Walk-through: single mutations in an antibody Fv against a YolD-like protein

The target is a YolD-like protein from Cytophagales; the sequence may be one domain of it: MKTVEKIEKEQIKQLKFCRKEVLADKDARKKRDFDLMRAQALGNLLKNKVSITFETADEKVYQVQTTIWAVGSEFVCLKSDISIPINSIIEIE

The starting binder is an antibody Fv, given as VH and then VL, each numbered sequentially from its own first residue: VH: EVQLQQSGAELVRPGALVKLSCKASGFTDDDPDIHWVKQRPEQGLEWIGWINPYRGALIYDPRFRGKASITADTSSNTAYLQLSSLTSEDAAVYYCATDGSSTSAPLAYWGQGTTLTVSA VL: DIQMTQSPSSLFASLGGKVTITCKASQDIDKDVAWFQHKPGKGPRLLIHYASRLAPGIPSRFSGSGSGRDYSFSISNLEPEDIATYYCLQYDHPMTFGGGTKLEIK

Backbone model:
Amino acid sequence: MKTVEKIEKEQIKQLKFCRKEVLADKDARKKRDFDLMRAQALGNLLKNKVSITFETADEKVYQVQTTIWAVGSEFVCLKSDISIPINSIIEIE
Amino acid sequence: EVQLQQSGAELVRPGALVKLSCKASGFTDDDPDIHWVKQRPEQGLEWIGWINPYRGALIYDPRFRGKASITADTSSNTAYLQLSSLTSEDAAVYYCATDGSSTSAPLAYWGQGTTLTVSA
Amino acid sequence: DIQMTQSPSSLFASLGGKVTITCKASQDIDKDVAWFQHKPGKGPRLLIHYASRLAPGIPSRFSGSGSGRDYSFSISNLEPEDIATYYCLQYDHPMTFGGGTKLEIK
Repeated sequence: MKTVEKIEKEQIKQLKFCRKEVLADKDARKKRDFDLMRAQALGNLLKNKVSITFETADEKVYQVQTTIWAVGSEFVCLKSDISIPINSIIEIE
Repeated sequence: EVQLQQSGAELVRPGALVKLSCKASGFTDDDPDIHWVKQRPEQGLEWIGWINPYRGALIYDPRFRGKASITADTSSNTAYLQLSSLTSEDAAVYYCATDGSSTSAPLAYWGQGTTLTVSA
Repeated sequence: DIQMTQSPSSLFASLGGKVTITCKASQDIDKDVAWFQHKPGKGPRLLIHYASRLAPGIPSRFSGSGSGRDYSFSISNLEPEDIATYYCLQYDHPMTFGGGTKLEIK
């Protein structure tokens, strides 16, 4: 069981990610994609914060509360200089 | 040392199209991003948009959709701002800017600016 | 988008004095506020980011504070080179400048 640590988005830039997909279940990956699309659409309209749970290269799990600037094909950008690889994301709430 | 070099001043006619450039150098990481900012003396600073081609992201302020088009060439670390259907309200100094990578400081580095003049 | 209401639009102050400029965001922006100095003929200069952190090379007579929606920026021991227009910037989602404050010093 992995402990989820809350983190400030400014600390994310110092974290290391690998390109490993953290969700083995294909349905979980599809849900993540839909949640990101929904979060981007609602965030652009309503400026709402979301909770993003993600895993770093050392297999630690973090959670950040933040707005989303953009969702690209492989990355979610939280600010212009802070991004999280989509394949490192466990959950968006 | 991060440097942003912008293209030279432009004099254009109303209704024309112009493409401004911003070449980035001196980055310590592999993925620079570029913001564009408009400055008119009495209107202050206006953020136009942002591109990060390495992360696949592009955002415009709603007021510049349809007016501005931002692109980038990763092989030359150059970003472009294209402005269409020019009017006198587009006459301004246009800056490119980028963030401080080590401090997460927004718009820490600025280009020298490109003056755009629109004359009938 | 997130609006930044900057006050006052202009200021008059004395050398050696202190001024304070405020910005109010239309929603909570989580300290994602920066402050810039802009002089004619030059690009803007970053002074403060994340509400209170001095940018490299900026003297400590510049300061910032605030949280939530309400932020302030102060200059103490005013010097002639501080004559400029000052802008706040929110960068929580995505970016919005305040309207600016013109500072004049006598």

The structures and the effects on binding described here are all computed by a structural model, not measured; they are likely, but unverified.

1. The first candidate carries a mutation in the first CDR loop of VL, D to E at position 32. It is predicted to be tolerated, with binding about as likely as before, so the starting design stays the best so far. D32 forms salt bridges with target K9 and K79 and sits near the like charge of target E10. E32 keeps all of this and also lies against K9. The probable reason is that glutamate carries the same negative charge on a slightly longer side chain.

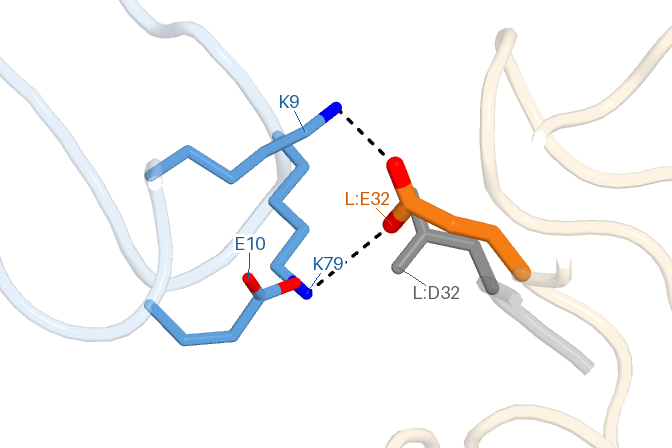
Close-up of VL D32E with target residues K9, E10 and K79; the old side chain is gray, the new one orange and the target blue. Only one of the repeated predictions is pictured each time, with dashes for its possible hydrogen bonds; the text goes by what most predictions agree on, which may be fewer bonds.

2. Next comes W to L at position 50 of VH, in CDR-H2. This mutation is expected to hurt, and the starting design is kept. W50 is a broad contact, lying against target W69, C77 and S80. With L50 the model no longer places the side chain with confidence, so its new contacts cannot be read. Leucine is greasy but smaller and not aromatic, which may leave it unable to cover the same surface.

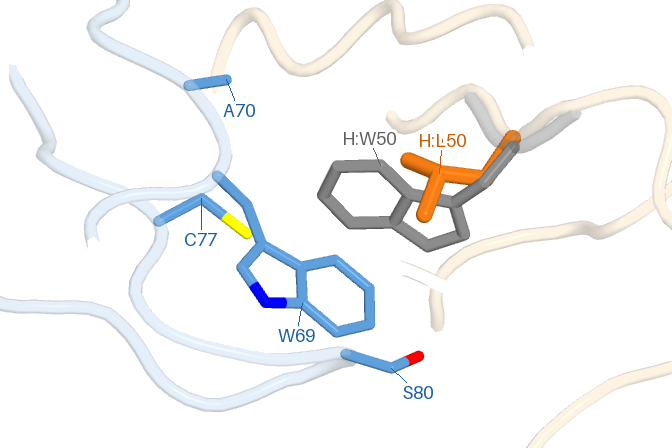
Close-up of VH W50L with target residues W69, A70, C77 and S80.

3. The same VH residue is then changed from W to H at position 50. The calculation strongly disfavors this candidate, more so than the leucine version, and the best design so far is unchanged. Again the tryptophan's contacts with W69, C77 and S80 give way to a side chain without a reliable position. Histidine is aromatic but smaller and more polar than tryptophan, so a ring alone does not seem to be enough here.

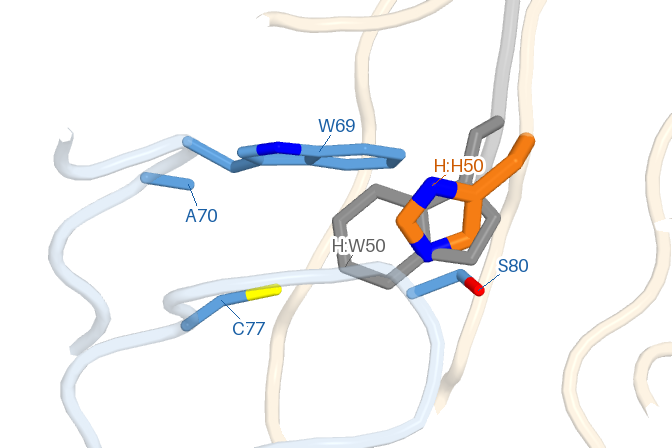
Close-up of VH W50H with target residues W69, A70, C77 and S80.

4. In CDR-L3, VL changes from D to S at position 92. By the model, this candidate is about as likely to bind as the best design so far, which is not replaced. D92 makes a salt bridge with target K9, while its backbone hydrogen-bonds to T67 and W69. S92 loses the salt bridge but keeps both backbone bonds, and neighboring VL H93 now reaches W69. The retained backbone bonds may be why losing the charge costs so little.

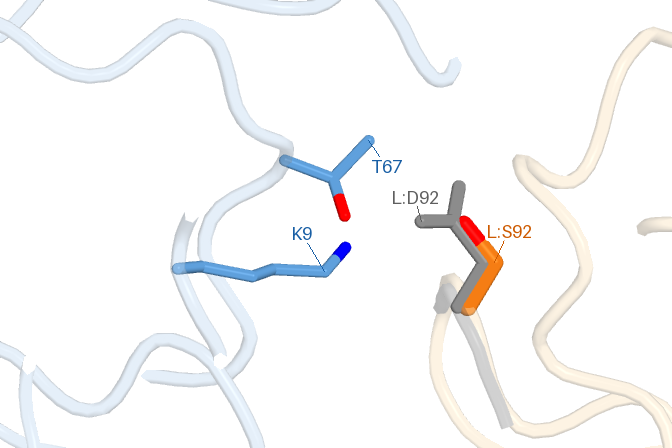
Close-up of VL D92S with target residues K9 and T67.

5. The next mutation is Y to R at position 50 of VL, in CDR-L2. It is predicted to be advantageous, and this candidate becomes the best design so far. Y50 simply lies against target E10. R50 keeps that contact and adds a salt bridge with E10, although it also comes near the like charge of K79. A positive charge facing an acidic residue is a plausible source of the gain, apparently outweighing the nearby lysine.

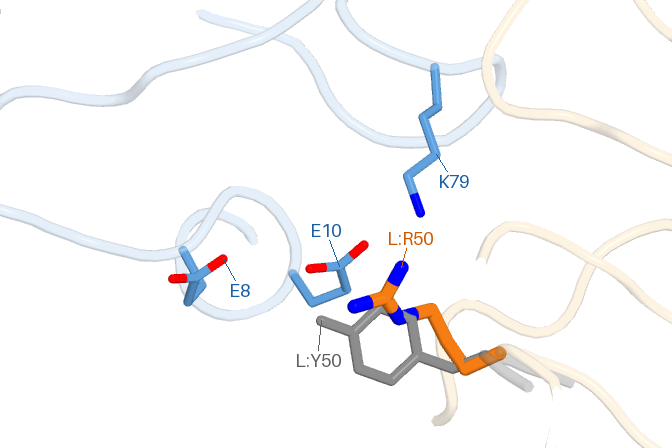
Close-up of VL Y50R with target residues E8, E10 and K79.

6. With R50 in place, VL is changed from P to G at position 94, in CDR-L3. The modelled interaction is essentially as strong as before, and the R50 design remains the best. P94 rests on target W69; G94, having no side chain, hardly makes contact. Nearby, VL H93 gains a hydrogen bond to the backbone of I68, while VH I59 loses its contact with A70. The proline's contact with W69 appears to be dispensable in this setting.

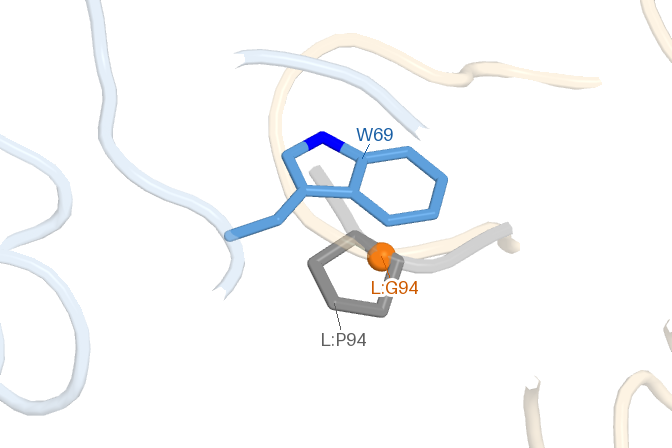
Close-up of VL P94G with target residue W69.

7. Back in CDR-H2, VH goes from R to N at position 55. This candidate is less likely to bind, by the model, and is not carried forward. R55 lies against target F75, C77 and S83 and hydrogen-bonds to S83. N55 touches only F75, though VH H35 gains a hydrogen bond to S80. Asparagine is polar but much shorter than arginine, which probably explains the lost reach.

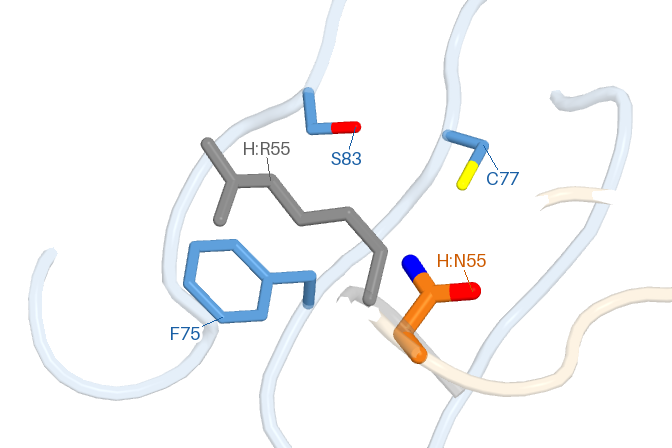
Close-up of VH R55N with target residues F75, C77 and S83.

8. Position 92 of VL is tried again, this time from D to V. Here the mutation is predicted to be damaging, and the best design so far stands. Like S92 earlier, V92 loses the salt bridge with target K9 and keeps the backbone bonds to T67 and W69. It also touches T67, but VL P94 loses its contact with W69, and VL R50 now comes near the like charge of K9. Since serine is tolerated, the missing charge alone does not account for the drop; a greasy side chain beside a lysine may suit this spot poorly.

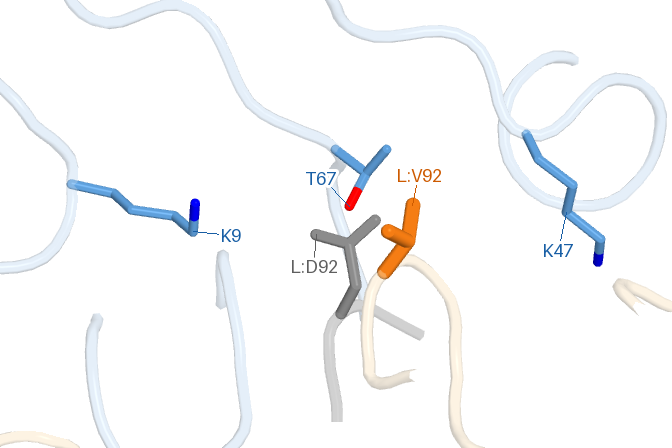
Close-up of VL D92V with target residues K9, K47 and T67.

9. In CDR-H2, VH is mutated from A to F at position 57. The calculation favors this candidate, which becomes the best design so far, now carrying VL R50 and VH F57. A57 scarcely reaches target A70 and C77. F57 spreads over A70, G72, F75, V76 and C77, a largely nonpolar strand surface. VH H35 loses its contact with W69 and I59 its contact with A70, yet the balance is positive. A large aromatic side chain covering a greasy patch is the likely reason.

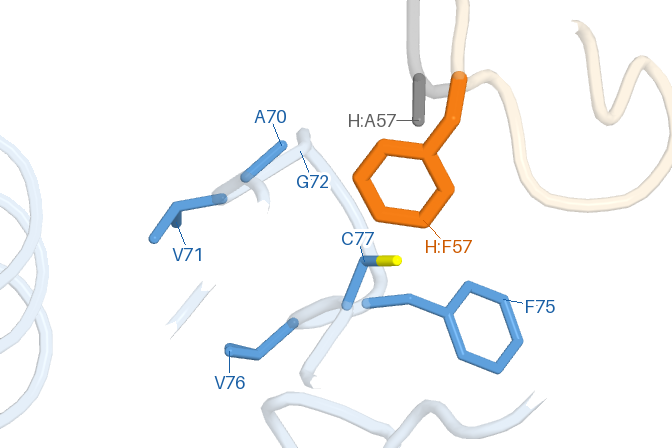
Close-up of VH A57F with target residues A70, V71, G72, F75, V76 and C77.

10. Close by, VH changes from I to Y at position 59. The modelled interaction gets weaker, so the F57 design is retained. I59 lies against target W69, whereas Y59 settles on no steady partner. W50 gains a hydrogen bond to the backbone of S80, but F57 gives up G72, and in VL the Y91 backbone bond to W69 and the D92 bond to T67 disappear. The bulkier, more polar tyrosine seems not to fit where isoleucine does.

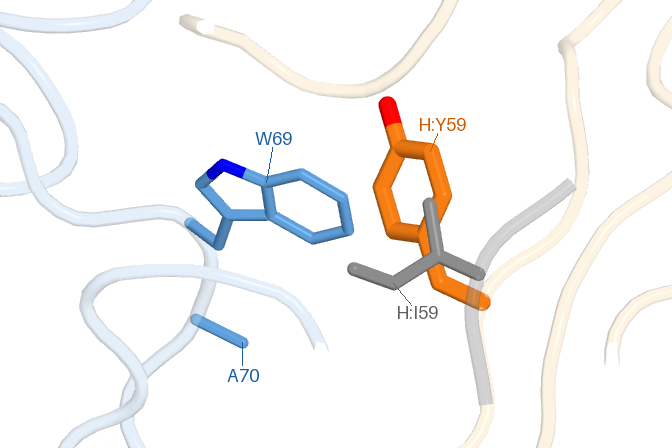
Close-up of VH I59Y with target residues W69 and A70.

11. In CDR-H3, VH is changed from D to I at position 99. This is expected to hurt badly, and the best design so far is unchanged. D99 hydrogen-bonds to target S80 and also lies against D81, despite the like charge. I99 still touches D81 but cannot hydrogen-bond to S80 through its side chain. Several contacts shift elsewhere, some gained and some lost. Losing a polar partner for S80 is the simplest explanation, and removing the like charge near D81 evidently does not compensate.

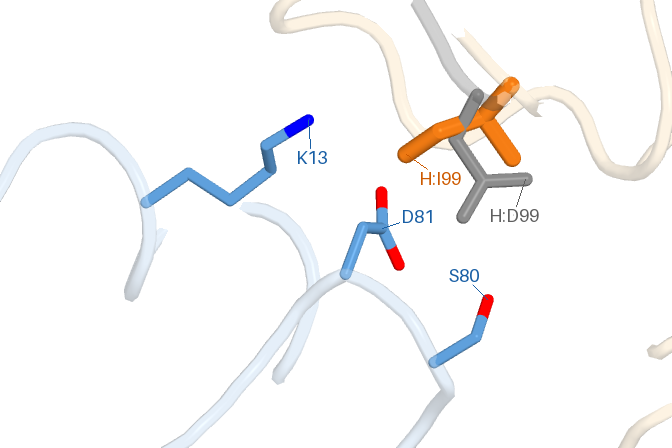
Close-up of VH D99I with target residues K13, S80 and D81.

12. VH position 55 returns, now with R to L. The mutation is predicted to be tolerated, neither helping nor hurting noticeably, and R55 stays in the best design. L55 keeps the contact with target F75 but loses the hydrogen bond to S83. Leucine's greasy side chain suits F75, which may offset the lost bond.

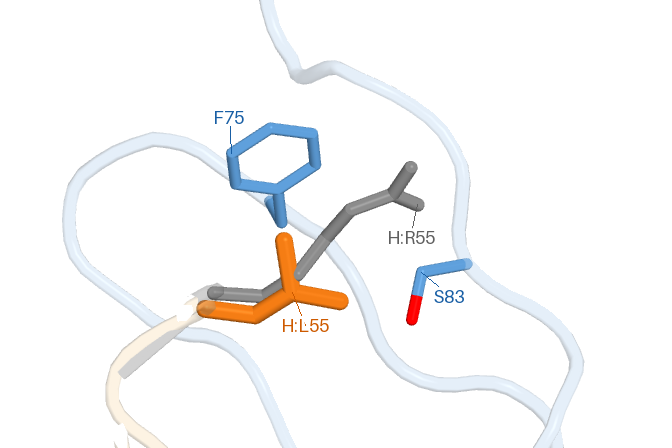
Close-up of VH R55L with target residues F75 and S83.

13. VL position 94 is next, from P to Y. There is no clear change in how likely the candidate is to bind, by the model, and P94 is kept. Both side chains lie against target W69. With Y94, VL H93 also touches W69 and hydrogen-bonds to the backbone of I68, but three hydrogen bonds are lost: VH G100 to K13, VL Y91 to W69 and VL D92 to T67. These gains and losses may roughly cancel.

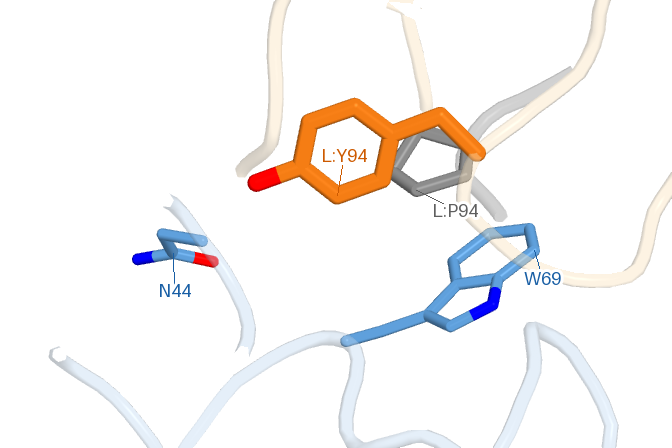
Close-up of VL P94Y with target residues N44 and W69.

14. In CDR-H3, VH is mutated from G to N at position 100. The calculation neither favors nor disfavors it, so the best design so far stays put. The backbone of G100 hydrogen-bonds to target K13; N100 loses that bond and only grazes D81. This bond to K13 therefore looks expendable.

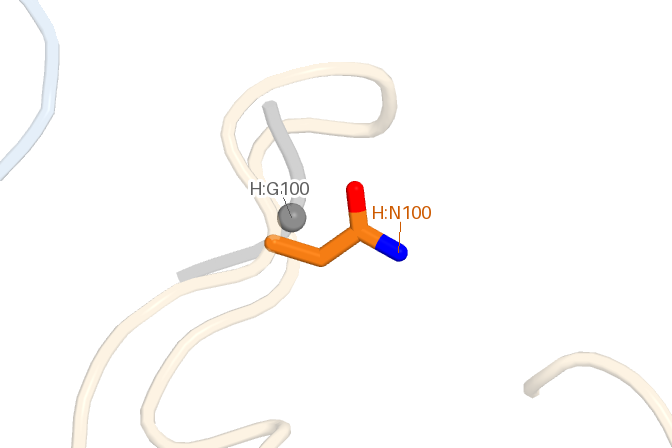
Close-up of VH G100N, with no target residue near enough to be drawn.

15. The neighboring VH residue changes from S to P at position 101. This candidate, too, is predicted to bind about as well as its parent, and it is not adopted. S101 has a backbone hydrogen bond to target K13 in its listed contacts, while P101 makes only faint contact there. Proline lacks the backbone hydrogen of other residues, which limits its bonding. VH S104 now touches E10, which may make up part of the loss.

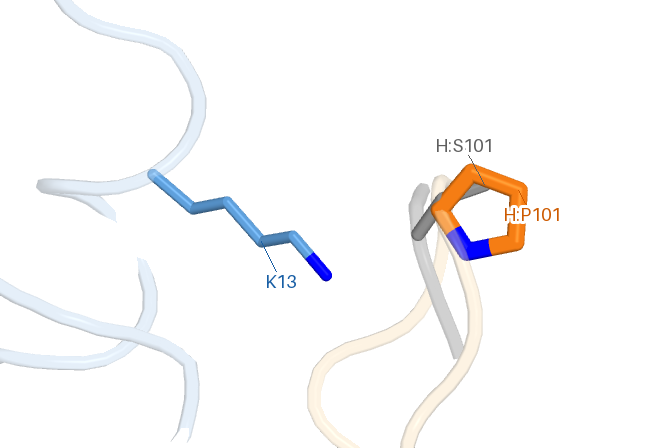
Close-up of VH S101P with target residue K13.

16. A third replacement at VH position 55 is R to V. It is disfavored by the calculation, and R55 remains. V55, like L55, touches target F75 and lacks the hydrogen bond to S83. F57 gains a contact with V71, while the VL Y91 backbone bond to W69 is lost. Valine is shorter than leucine, but the listed contacts do not clearly explain why one is tolerated and the other is not.

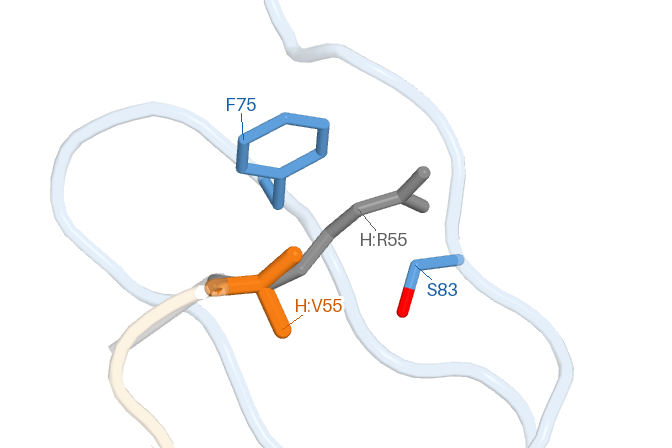
Close-up of VH R55V with target residues F75 and S83.

17. In CDR-L3, VL goes from Y to D at position 91. The candidate is more likely to bind, by the model, and becomes the best design so far, adding D91 to VL R50 and VH F57. Y91 lies against target K79, and its backbone hydrogen-bonds to W69. D91 keeps both contacts and adds a salt bridge with K79. The new opposite charge beside the lysine is the probable reason.

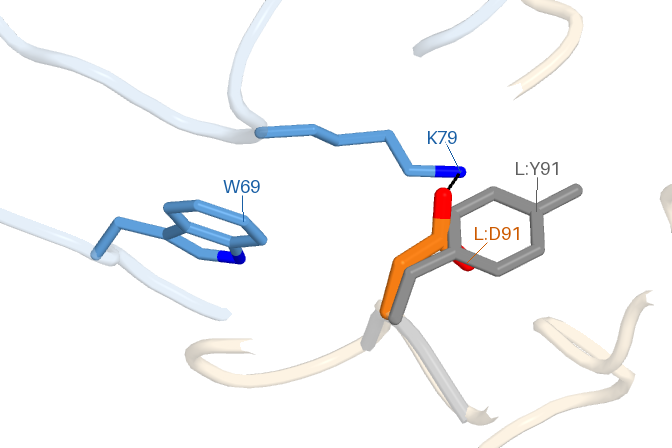
Close-up of VL Y91D with target residues W69 and K79.

18. VL position 94 is changed once more, from P to Q. This time the mutation is predicted to be damaging, and P94 stays. Q94 hardly meets target W69, but the same was true of the tolerated G94, so that loss alone is not the answer. Here VL D92 also loses its backbone bond to W69 and its bond to T67, which may account for the difference.

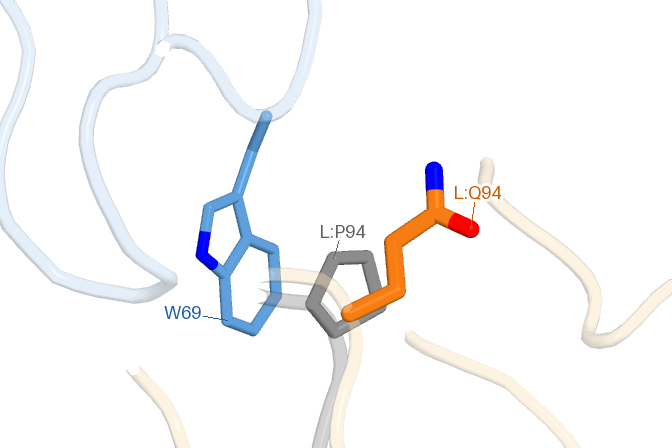
Close-up of VL P94Q with target residue W69.

The best design overall is the D91 candidate, which combines VL Y50R, VH A57F and VL Y91D and is predicted to be far more likely to bind than the starting design: VH: EVQLQQSGAELVRPGALVKLSCKASGFTDDDPDIHWVKQRPEQGLEWIGWINPYRGFLIYDPRFRGKASITADTSSNTAYLQLSSLTSEDAAVYYCATDGSSTSAPLAYWGQGTTLTVSA VL: DIQMTQSPSSLFASLGGKVTITCKASQDIDKDVAWFQHKPGKGPRLLIHRASRLAPGIPSRFSGSGSGRDYSFSISNLEPEDIATYYCLQDDHPMTFGGGTKLEIK

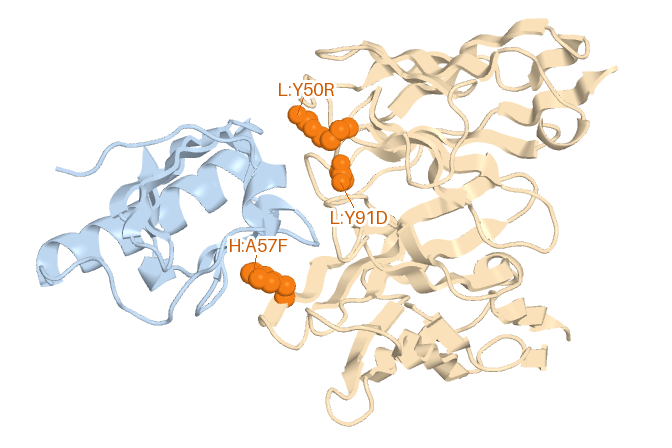
The whole final complex, with the target pale blue, the binder pale orange and the side chains that differ from the start shown as orange spheres.

What this target wants from a binder

The predictions favor a greasy, aromatic CDR-H2 against the target's strands. VH W50 covers W69, C77 and S80, and neither leucine nor histidine replaces it. VH F57 adds cover over A70 to C77, and VH I59 is preferred to tyrosine beside W69. At VH 55, arginine or leucine is acceptable; asparagine and valine are best avoided, though the contacts do not fully say why.

Around this patch, charges should be matched. VL R50 pairs with E8 and E10 in the final model, while VL D91 pairs with K79. VL D32 pairs with K9 and K79, and glutamate serves as well; an uncharged residue there is untested. VL 92 accepts aspartate or serine, but not valine. VH D99 should keep a polar link to S80, since isoleucine is strongly disfavored.

Other positions are more forgiving. VH 100 accepts asparagine and VH 101 accepts proline, while VL 94 accepts glycine or tyrosine but not glutamine. Most of these verdicts rest on a single mutation, and some were reached before the later gains were in place, so they are best read as guides to the next design, not as fixed rules.